# Mutating a minibinder against a PTS EIIA type-4 domain-containing protein

The site on this PTS EIIA type-4 domain-containing protein posed a problem of mixed chemistry. Nonpolar side chains on a helix and its neighbouring loops lay among lysines, glutamates and exposed backbone. A binder had to cover the greasy surface while leaving those polar groups with partners or with access to water.

Target sequence: MQIIVTGHGNFATGIESTVKLLAGSIQNVSYIDFTGEMSEDDIAKKFKEQVAKDNQTLFFCDLLGGTPFKQAVMYKANNPTADIEVICGCNVGSLLEVALPGFSNYKVTDDLAKELIKSSKAGIRQFGVKNQSVTELTDGEGI

Starting minibinder, 63 residues: GIQELIEILERVEAENIEDERIELLVEAARIFAKIGQEKDLKDIIELLEKVVAEKRAEQAANQ

Structure prediction before any mutation:
Amino acid sequence: MQIIVTGHGNFATGIESTVKLLAGSIQNVSYIDFTGEMSEDDIAKKFKEQVAKDNQTLFFCDLLGGTPFKQAVMYKANNPTADIEVICGCNVGSLLEVALPGFSNYKVTDDLAKELIKSSKAGIRQFGVKNQSVTELTDGEGI
Amino acid sequence: GIQELIEILERVEAENIEDERIELLVEAARIFAKIGQEKDLKDIIELLEKVVAEKRAEQAANQ
Repeated sequence: MQIIVTGHGNFATGIESTVKLLAGSIQNVSYIDFTGEMSEDDIAKKFKEQVAKDNQTLFFCDLLGGTPFKQAVMYKANNPTADIEVICGCNVGSLLEVALPGFSNYKVTDDLAKELIKSSKAGIRQFGVKNQSVTELTDGEGI
Repeated sequence: GIQELIEILERVEAENIEDERIELLVEAARIFAKIGQEKDLKDIIELLEKVVAEKRAEQAANQ
């Protein structure tokens, strides 16, 4: 099972830079930028090459409806027997929490996607605002 | 465009075509239509038409 982090400009390599600084490398995670010099075919080819290494693939995209998201959705639709999921709008915190310990225990990419989304949402907070985010994070609250 | 998507959906319903890929591509088409990115919507529709044509051929062969 693998994660392809992908997005516009240096989104993917920017996330990779943060991961390297804080934790070193995360196993089975790759980083593919969509830059201004690339065509849609260029990123589609990179996706095909990377998915060929492991057909259980989660695409971790920057933006809903962006070119990386579009190409990932089209790849999933063209490969109906592959275990492929596509998510967007998640954050580096989710990769550190969910992906860094390893994700070999997930049987299907849908379960990994759900945990990444849950972790991302839990990390979205305004400091000093009560009740919602803190309550959700402390559902198993200790002292 | 959007008119092409409507025509495909009418055909899918009328011919009782069911496929998981069709469902995914319809969801994608709705996203790109809502965002207003006409080129991206067109590319999704072209793929959707291909999948529908494949499924129609399969249904005809199984009759």

All structures and outcomes described here were computed, by predicting each complex and assessing its interface, and none was measured.

In the starting model, the binder's second helix lay across the target from Leu64 and Gly65, past Phe69, to Lys76, Ala77 and Pro80. Its third helix met target Met74 and Asn78 and brought charged side chains up to target Glu40 and Lys70. Each variant was made from, and compared with, the best design so far, called the reference.

## 1. p.Ile35Leu

Binder Ile35, in helix 2, only grazed target Leu64 and Gly65. Replacing it with leucine gave a predicted gain, and the variant became the reference.

Leu35 touched the same loop just as lightly, but binder Gln37 now formed a hydrogen bond to the backbone of target Gly65. Moving the side-chain branch away from the backbone may have let the adjoining binder loop settle against the target, making the benefit indirect.

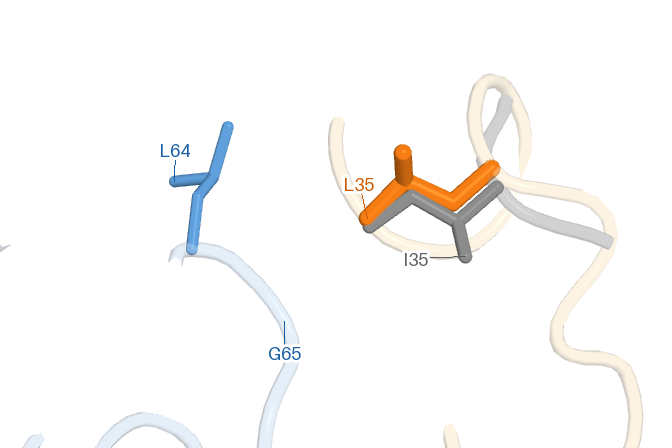
Binder p.Ile35Leu beside target Leu64 and Gly65, with the old side chain in gray, the new one in orange and target residues in blue. Dashes in these pictures mark polar contacts in a single prediction; the text follows the consensus of the predictions, so the two can differ.

## 2. p.Ile31Met

Binder Ile31, in helix 2, rested against target Leu64 and Phe69. With methionine there, the design was much less likely to bind, by the model, and isoleucine was retained.

The variant could not be placed reliably on the target, so its contacts were unknown. Methionine is also nonpolar, but longer and more flexible, and the space beside the target loop may not have accommodated that reach.

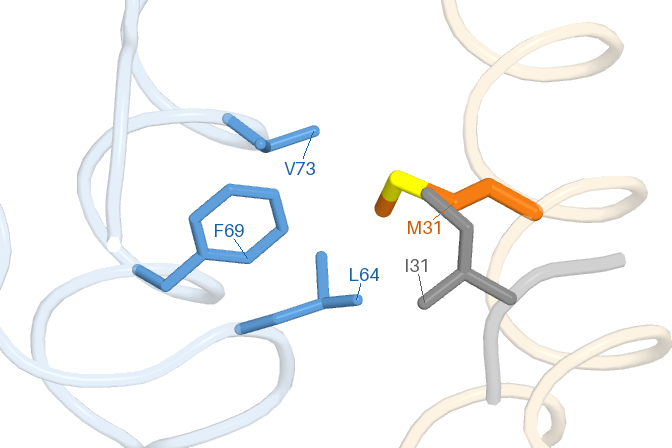
Binder p.Ile31Met with target Leu64, Phe69 and Val73.

## 3. p.Asp43Lys

Binder Asp43, in helix 3, lay against target Lys70 and formed a salt bridge with it, while sitting near the like-charged target Glu40. Mutation to lysine brought a large predicted loss and was not kept.

No dependable binding arrangement emerged. Reversing the charge could have relieved repulsion from target Glu40, but it would also have replaced the attraction to target Lys70 with repulsion, which probably mattered more.

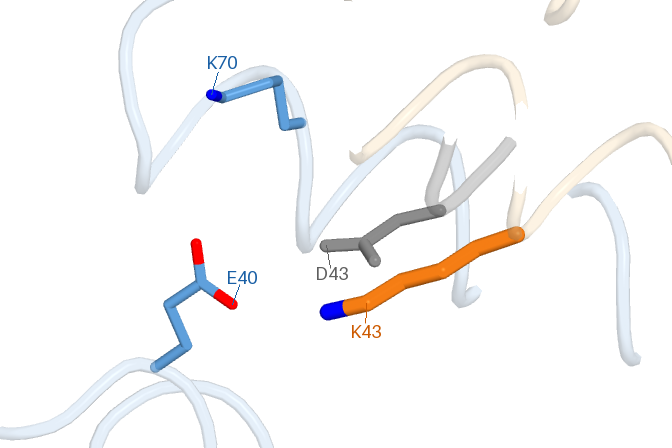
Binder p.Asp43Lys with target Glu40 and Lys70.

## 4. p.Asp43Arg

The same binder aspartate, paired with target Lys70, was next changed to arginine. This mutation was expected to hurt severely, and Asp43 stayed.

The binder's placement was again uncertain. Arginine spreads its charge more widely than lysine and offers more hydrogen bonds, yet it too fared poorly. That suggested a long, positive side chain was unsuitable near target Lys70, which already had binder Lys39 close by.

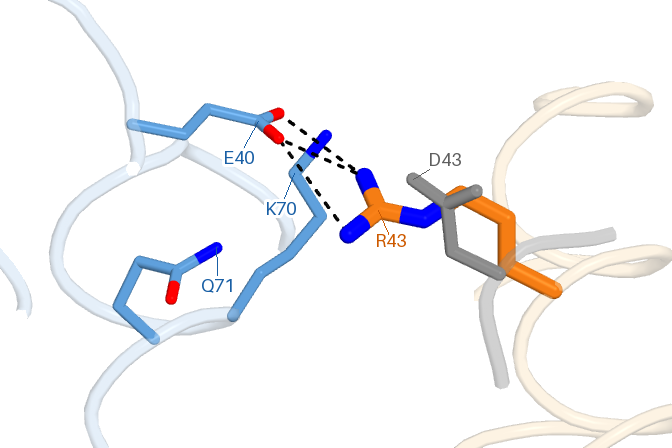
Binder p.Asp43Arg with target Glu40, Lys70 and Gln71.

## 5. p.Leu47Gln

Binder Leu47, further along helix 3, touched target Met74 and Asn78. Glutamine left predicted binding essentially unchanged, so the reference kept leucine.

Gln47 made a hydrogen bond to target Asn78 in place of the leucine's packing. Elsewhere, binder Leu24 gained contact with target Ala77 as binder Arg21 lost it, and binder Ile44 came away from target Met74. The new interactions appeared roughly to offset those given up.

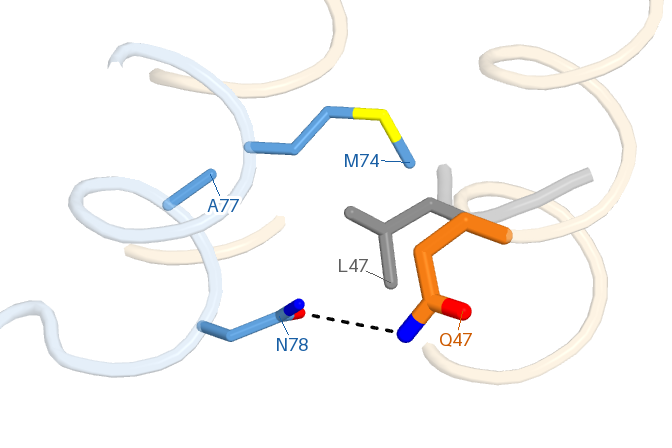
Binder p.Leu47Gln with target Met74, Ala77 and Asn78.

## 6. p.Ala28Leu

Binder Ala28, in helix 2, scarcely reached target Val73. Enlarging it to leucine produced a large predicted loss, and the mutation was dropped.

Leu28 did press against target Phe69 and Val73. However, binder Phe32 lost its contact with target Phe69, and binder Leu47 lost target Asn78. The added bulk probably acted as a wedge, making local contacts at the expense of the wider fit.

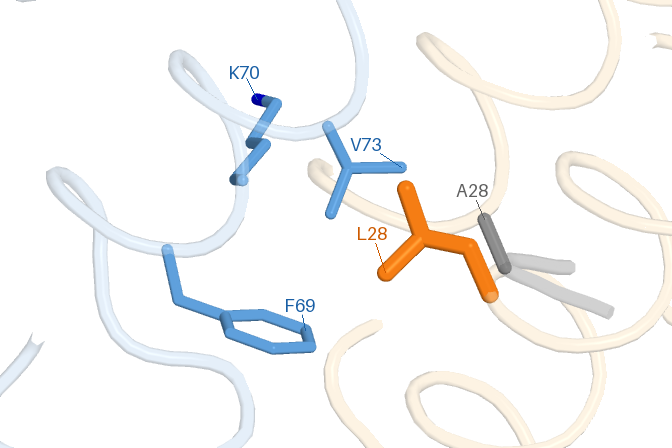
Binder p.Ala28Leu with target Phe69, Lys70 and Val73.

## 7. p.Phe32Leu

The ring of binder Phe32, in helix 2, nestled against target Gly65, Phe69 and Lys70. The leucine variant was less likely to bind, by the model, and was set aside.

Leu32 retained only the contact with target Gly65. Binder Asp43 also stopped packing against target Lys70, although their salt bridge survived. Leucine seemed unable to span the surface that a flat ring had covered, from glycine backbone to the lysine's hydrocarbon stem.

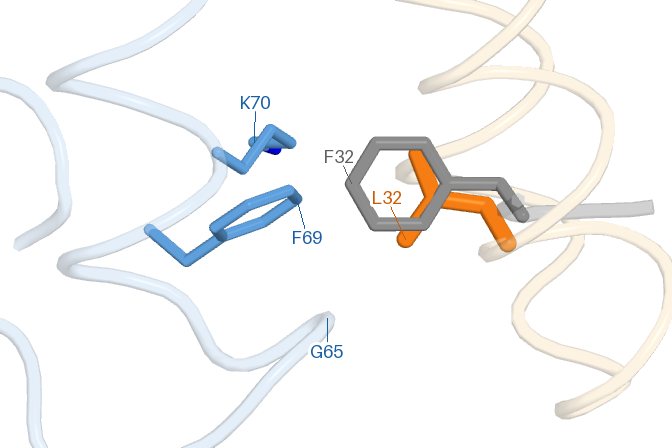
Binder p.Phe32Leu with target Gly65, Phe69 and Lys70.

## 8. p.Phe32Trp

Tryptophan was then tried in place of binder Phe32, the ring lying on target Gly65, Phe69 and Lys70. The predicted loss was large, and phenylalanine remained.

Trp32 kept those contacts and added a hydrogen bond to the backbone of target Gly65, so the contacts did not explain the result. One possibility was that the larger ring system fitted only with strain.

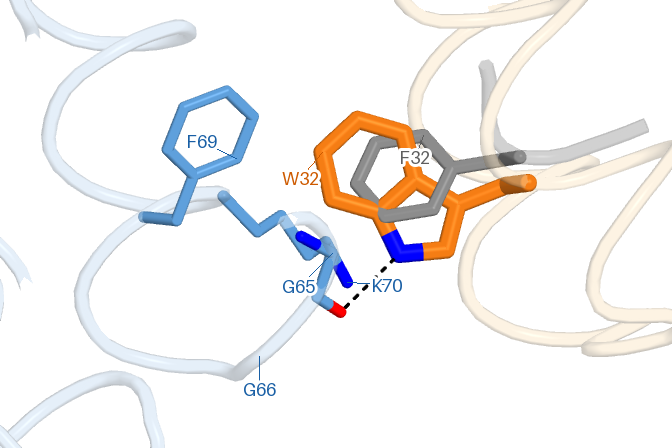
Binder p.Phe32Trp with target Gly65, Gly66, Phe69 and Lys70.

## 9. p.Leu47Ile

Binder Leu47, in contact with target Met74 and Asn78, was exchanged for its isomer isoleucine. The change was expected to hurt and was not carried forward.

Ile47 still touched target Met74 but no longer Asn78, and binder Phe32 lost target Phe69. Since glutamine had been tolerated here, reach and shape seemed more important than nonpolar character, with isoleucine's branch next to the backbone a possible obstacle.

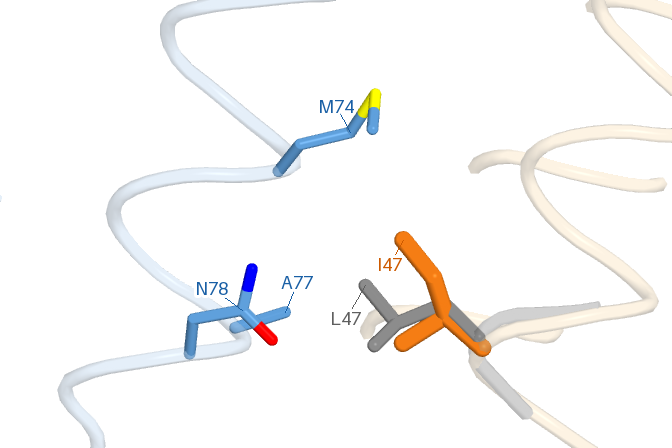
Binder p.Leu47Ile with target Met74, Ala77 and Asn78.

## 10. p.Ile31Val

Binder Ile31, which leaned on target Leu64 and Phe69, was shortened by one carbon to valine. The result was a large predicted gain, and this variant, which also carried Leu35, became the reference.

Val31 kept target Leu64 and gave up Phe69, while binder Leu24 gained contacts with target Val73 and Ala77. The smaller side chain probably let helix 2 seat more closely along its length. That reading also fitted the loss with the longer methionine.

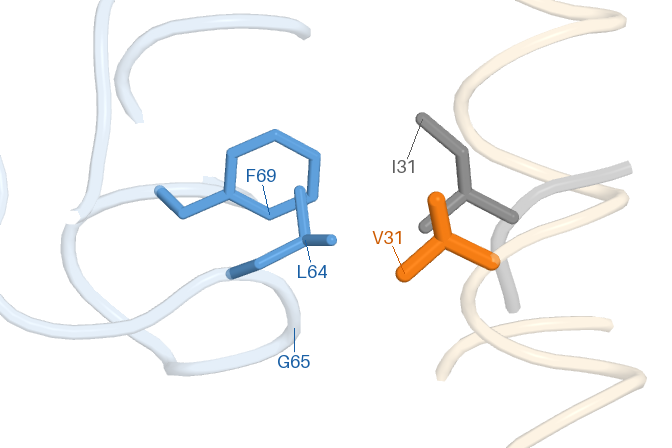
Binder p.Ile31Val with target Leu64, Gly65 and Phe69.

## 11. p.Arg21Ile

Binder Arg21, early in helix 2, lay over target Ala77 and Pro80. With isoleucine, the design was more likely to bind, by the model, and Ile21 joined Val31 and Leu35 in the reference.

Ile21 covered the same target residues. Neighbouring binder Glu20 gained a salt bridge with target Lys76, though it also came near the like-charged target Glu85. A compact hydrocarbon plausibly suited the alanine and proline better, and removing arginine's charge may have freed binder Glu20 to pair across the interface.

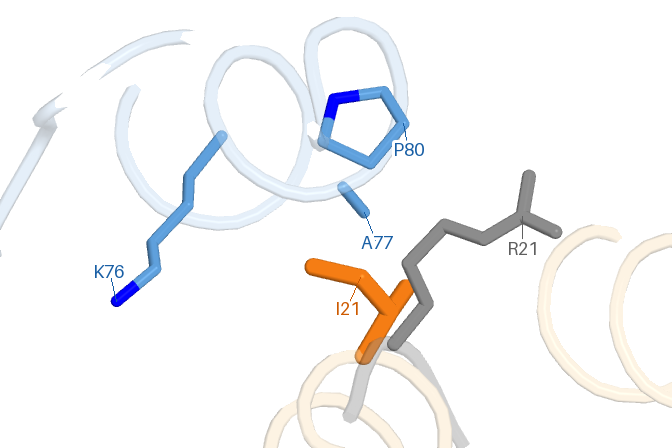
Binder p.Arg21Ile with target Lys76, Ala77 and Pro80.

## 12. p.Phe32Tyr

Binder Phe32 still contacted target Gly65, Phe69 and Lys70, and mutation to tyrosine added a hydroxyl at the tip of its ring. This was expected to hurt greatly, so the reference was unchanged.

The prediction gave no trustworthy arrangement of the complex. The hydroxyl may have lacked room or a hydrogen-bonding partner. Together with leucine and tryptophan, it suggested a space closely matched to phenylalanine.

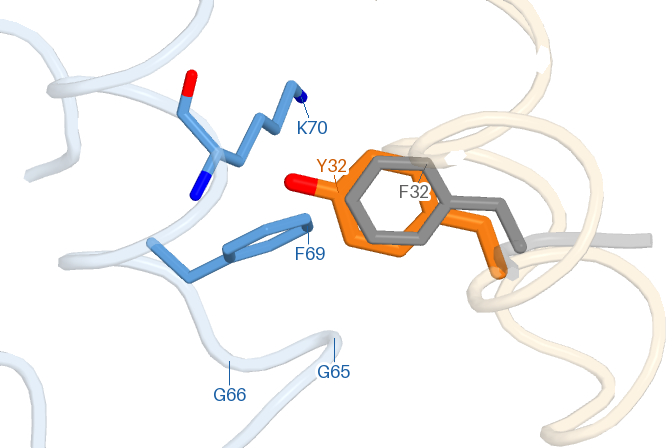
Binder p.Phe32Tyr, laid onto the reference pose, with target Gly65, Gly66, Phe69 and Lys70.

## 13. p.Asp40Glu

Binder Asp40, in helix 3, sat against target Lys70 in a salt bridge, with target Glu40 nearby. Lengthening it to glutamate caused a large predicted loss, and aspartate was kept.

The complex was too uncertain for new contacts to be read. Because the charge was conserved, geometry was the likely issue: an extra methylene could have carried the carboxylate past target Lys70 or closer to the target's own glutamate.

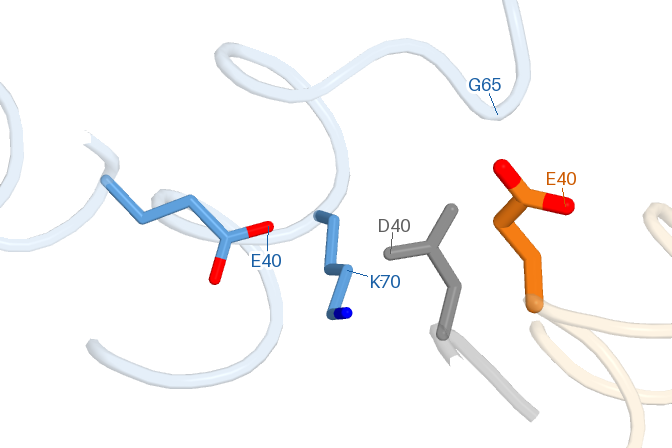
Binder p.Asp40Glu with target Glu40, Gly65 and Lys70.

## 14. p.Asp40Arg

Arginine replaced binder Asp40, the partner of target Lys70 and neighbour of target Glu40. By the model, this variant was far less likely to bind, and it was discarded.

No well-defined pose was found. Any attraction to target Glu40 was presumably outweighed by losing the salt bridge and putting a long, positive side chain beside target Lys70.

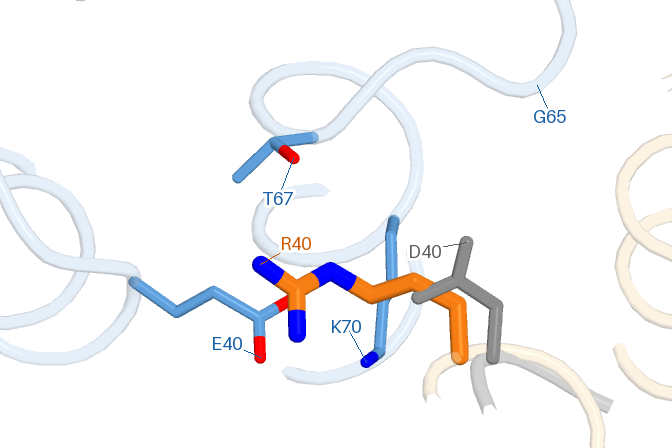
Binder p.Asp40Arg, laid onto the reference pose, with target Glu40, Gly65, Thr67 and Lys70.

## 15. p.Val31Tyr

Binder Val31 rested on target Leu64. Substituting tyrosine led to a large predicted loss, and valine stayed in the reference.

Tyr31 touched target Leu64 and Gly65 and formed a hydrogen bond to the Leu64 backbone. These added contacts did not account for the loss. The trend across valine, isoleucine, methionine and tyrosine suggested instead that extra reach or bulk here hindered the seating of helix 2.

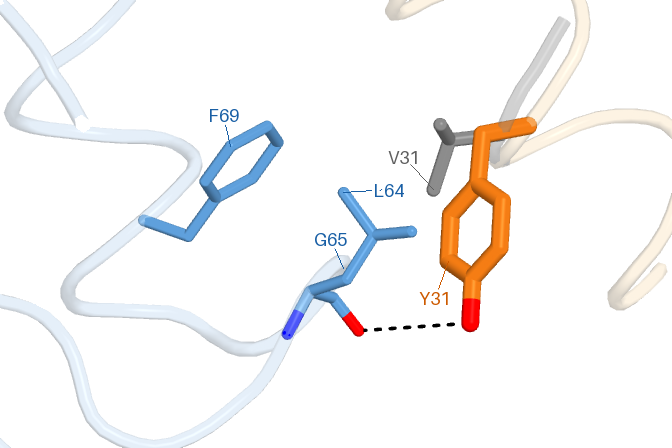
Binder p.Val31Tyr with target Leu64, Gly65 and Phe69.

## 16. p.Asp40Tyr

Binder Asp40, salt-bridged to target Lys70 and close to target Glu40, was changed to tyrosine. The mutation was expected to hurt substantially and was not adopted.

The model could not settle on a placement for the binder. A bulky, neutral ring could not supply the salt bridge, and the results with glutamate and arginine implied that this position needed both negative charge and short reach.

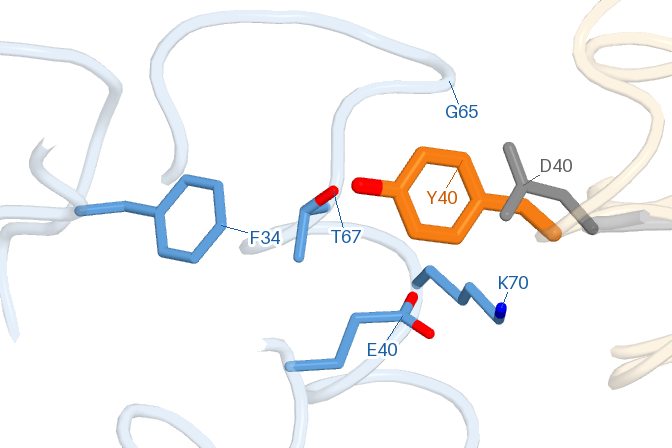
Binder p.Asp40Tyr, laid onto the reference pose, with target Phe34, Glu40, Gly65, Thr67 and Lys70.

## The resulting design and the target's preferences

The best design combined p.Ile35Leu, p.Ile31Val and p.Arg21Ile. It showed a large predicted gain over the start, and its interface was modelled with confidence.

Final sequence: GIQELIEILERVEAENIEDEIIELLVEAARVFAKLGQEKDLKDIIELLEKVVAEKRAEQAANQ

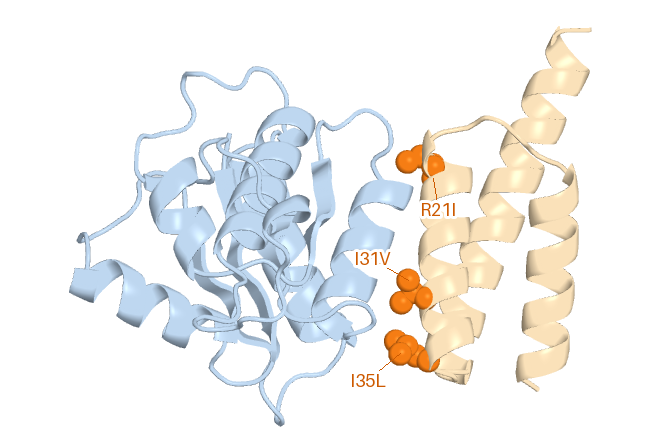
The whole final complex, with the target in pale blue, the binder in pale orange and the side chains that differ from the start as orange spheres.

The predictions favored a closely seated helix 2. At one end, this meant binder Phe32 against target Gly65, Phe69 and Lys70, with a small valine at binder position 31 against target Leu64. Leucine was preferred at binder position 35, where it came with a hydrogen bond from binder Gln37 to the target backbone. At the other end, nonpolar binder Ile21, Leu24 and Leu25 covered the patch formed by target Val73, Lys76, Ala77 and Pro80, and binder Glu20 paired with target Lys76.

On helix 3, the predictions favored aspartates at binder positions 40 and 43 around target Lys70, alongside the pairing of binder Lys39 with target Glu40. Binder Ile44 and Leu47 covered target Met74, and position 47 tolerated glutamine better than isoleucine.

The changes to avoid in the binder, by the model, were added bulk at positions 28 and 31, leucine or larger rings at 32, positive charge at 40 or 43, and even a longer acid at 40. Extra local contacts did not reliably bring a predicted gain, and side chains seemed to do best when they let the rest of the interface fit.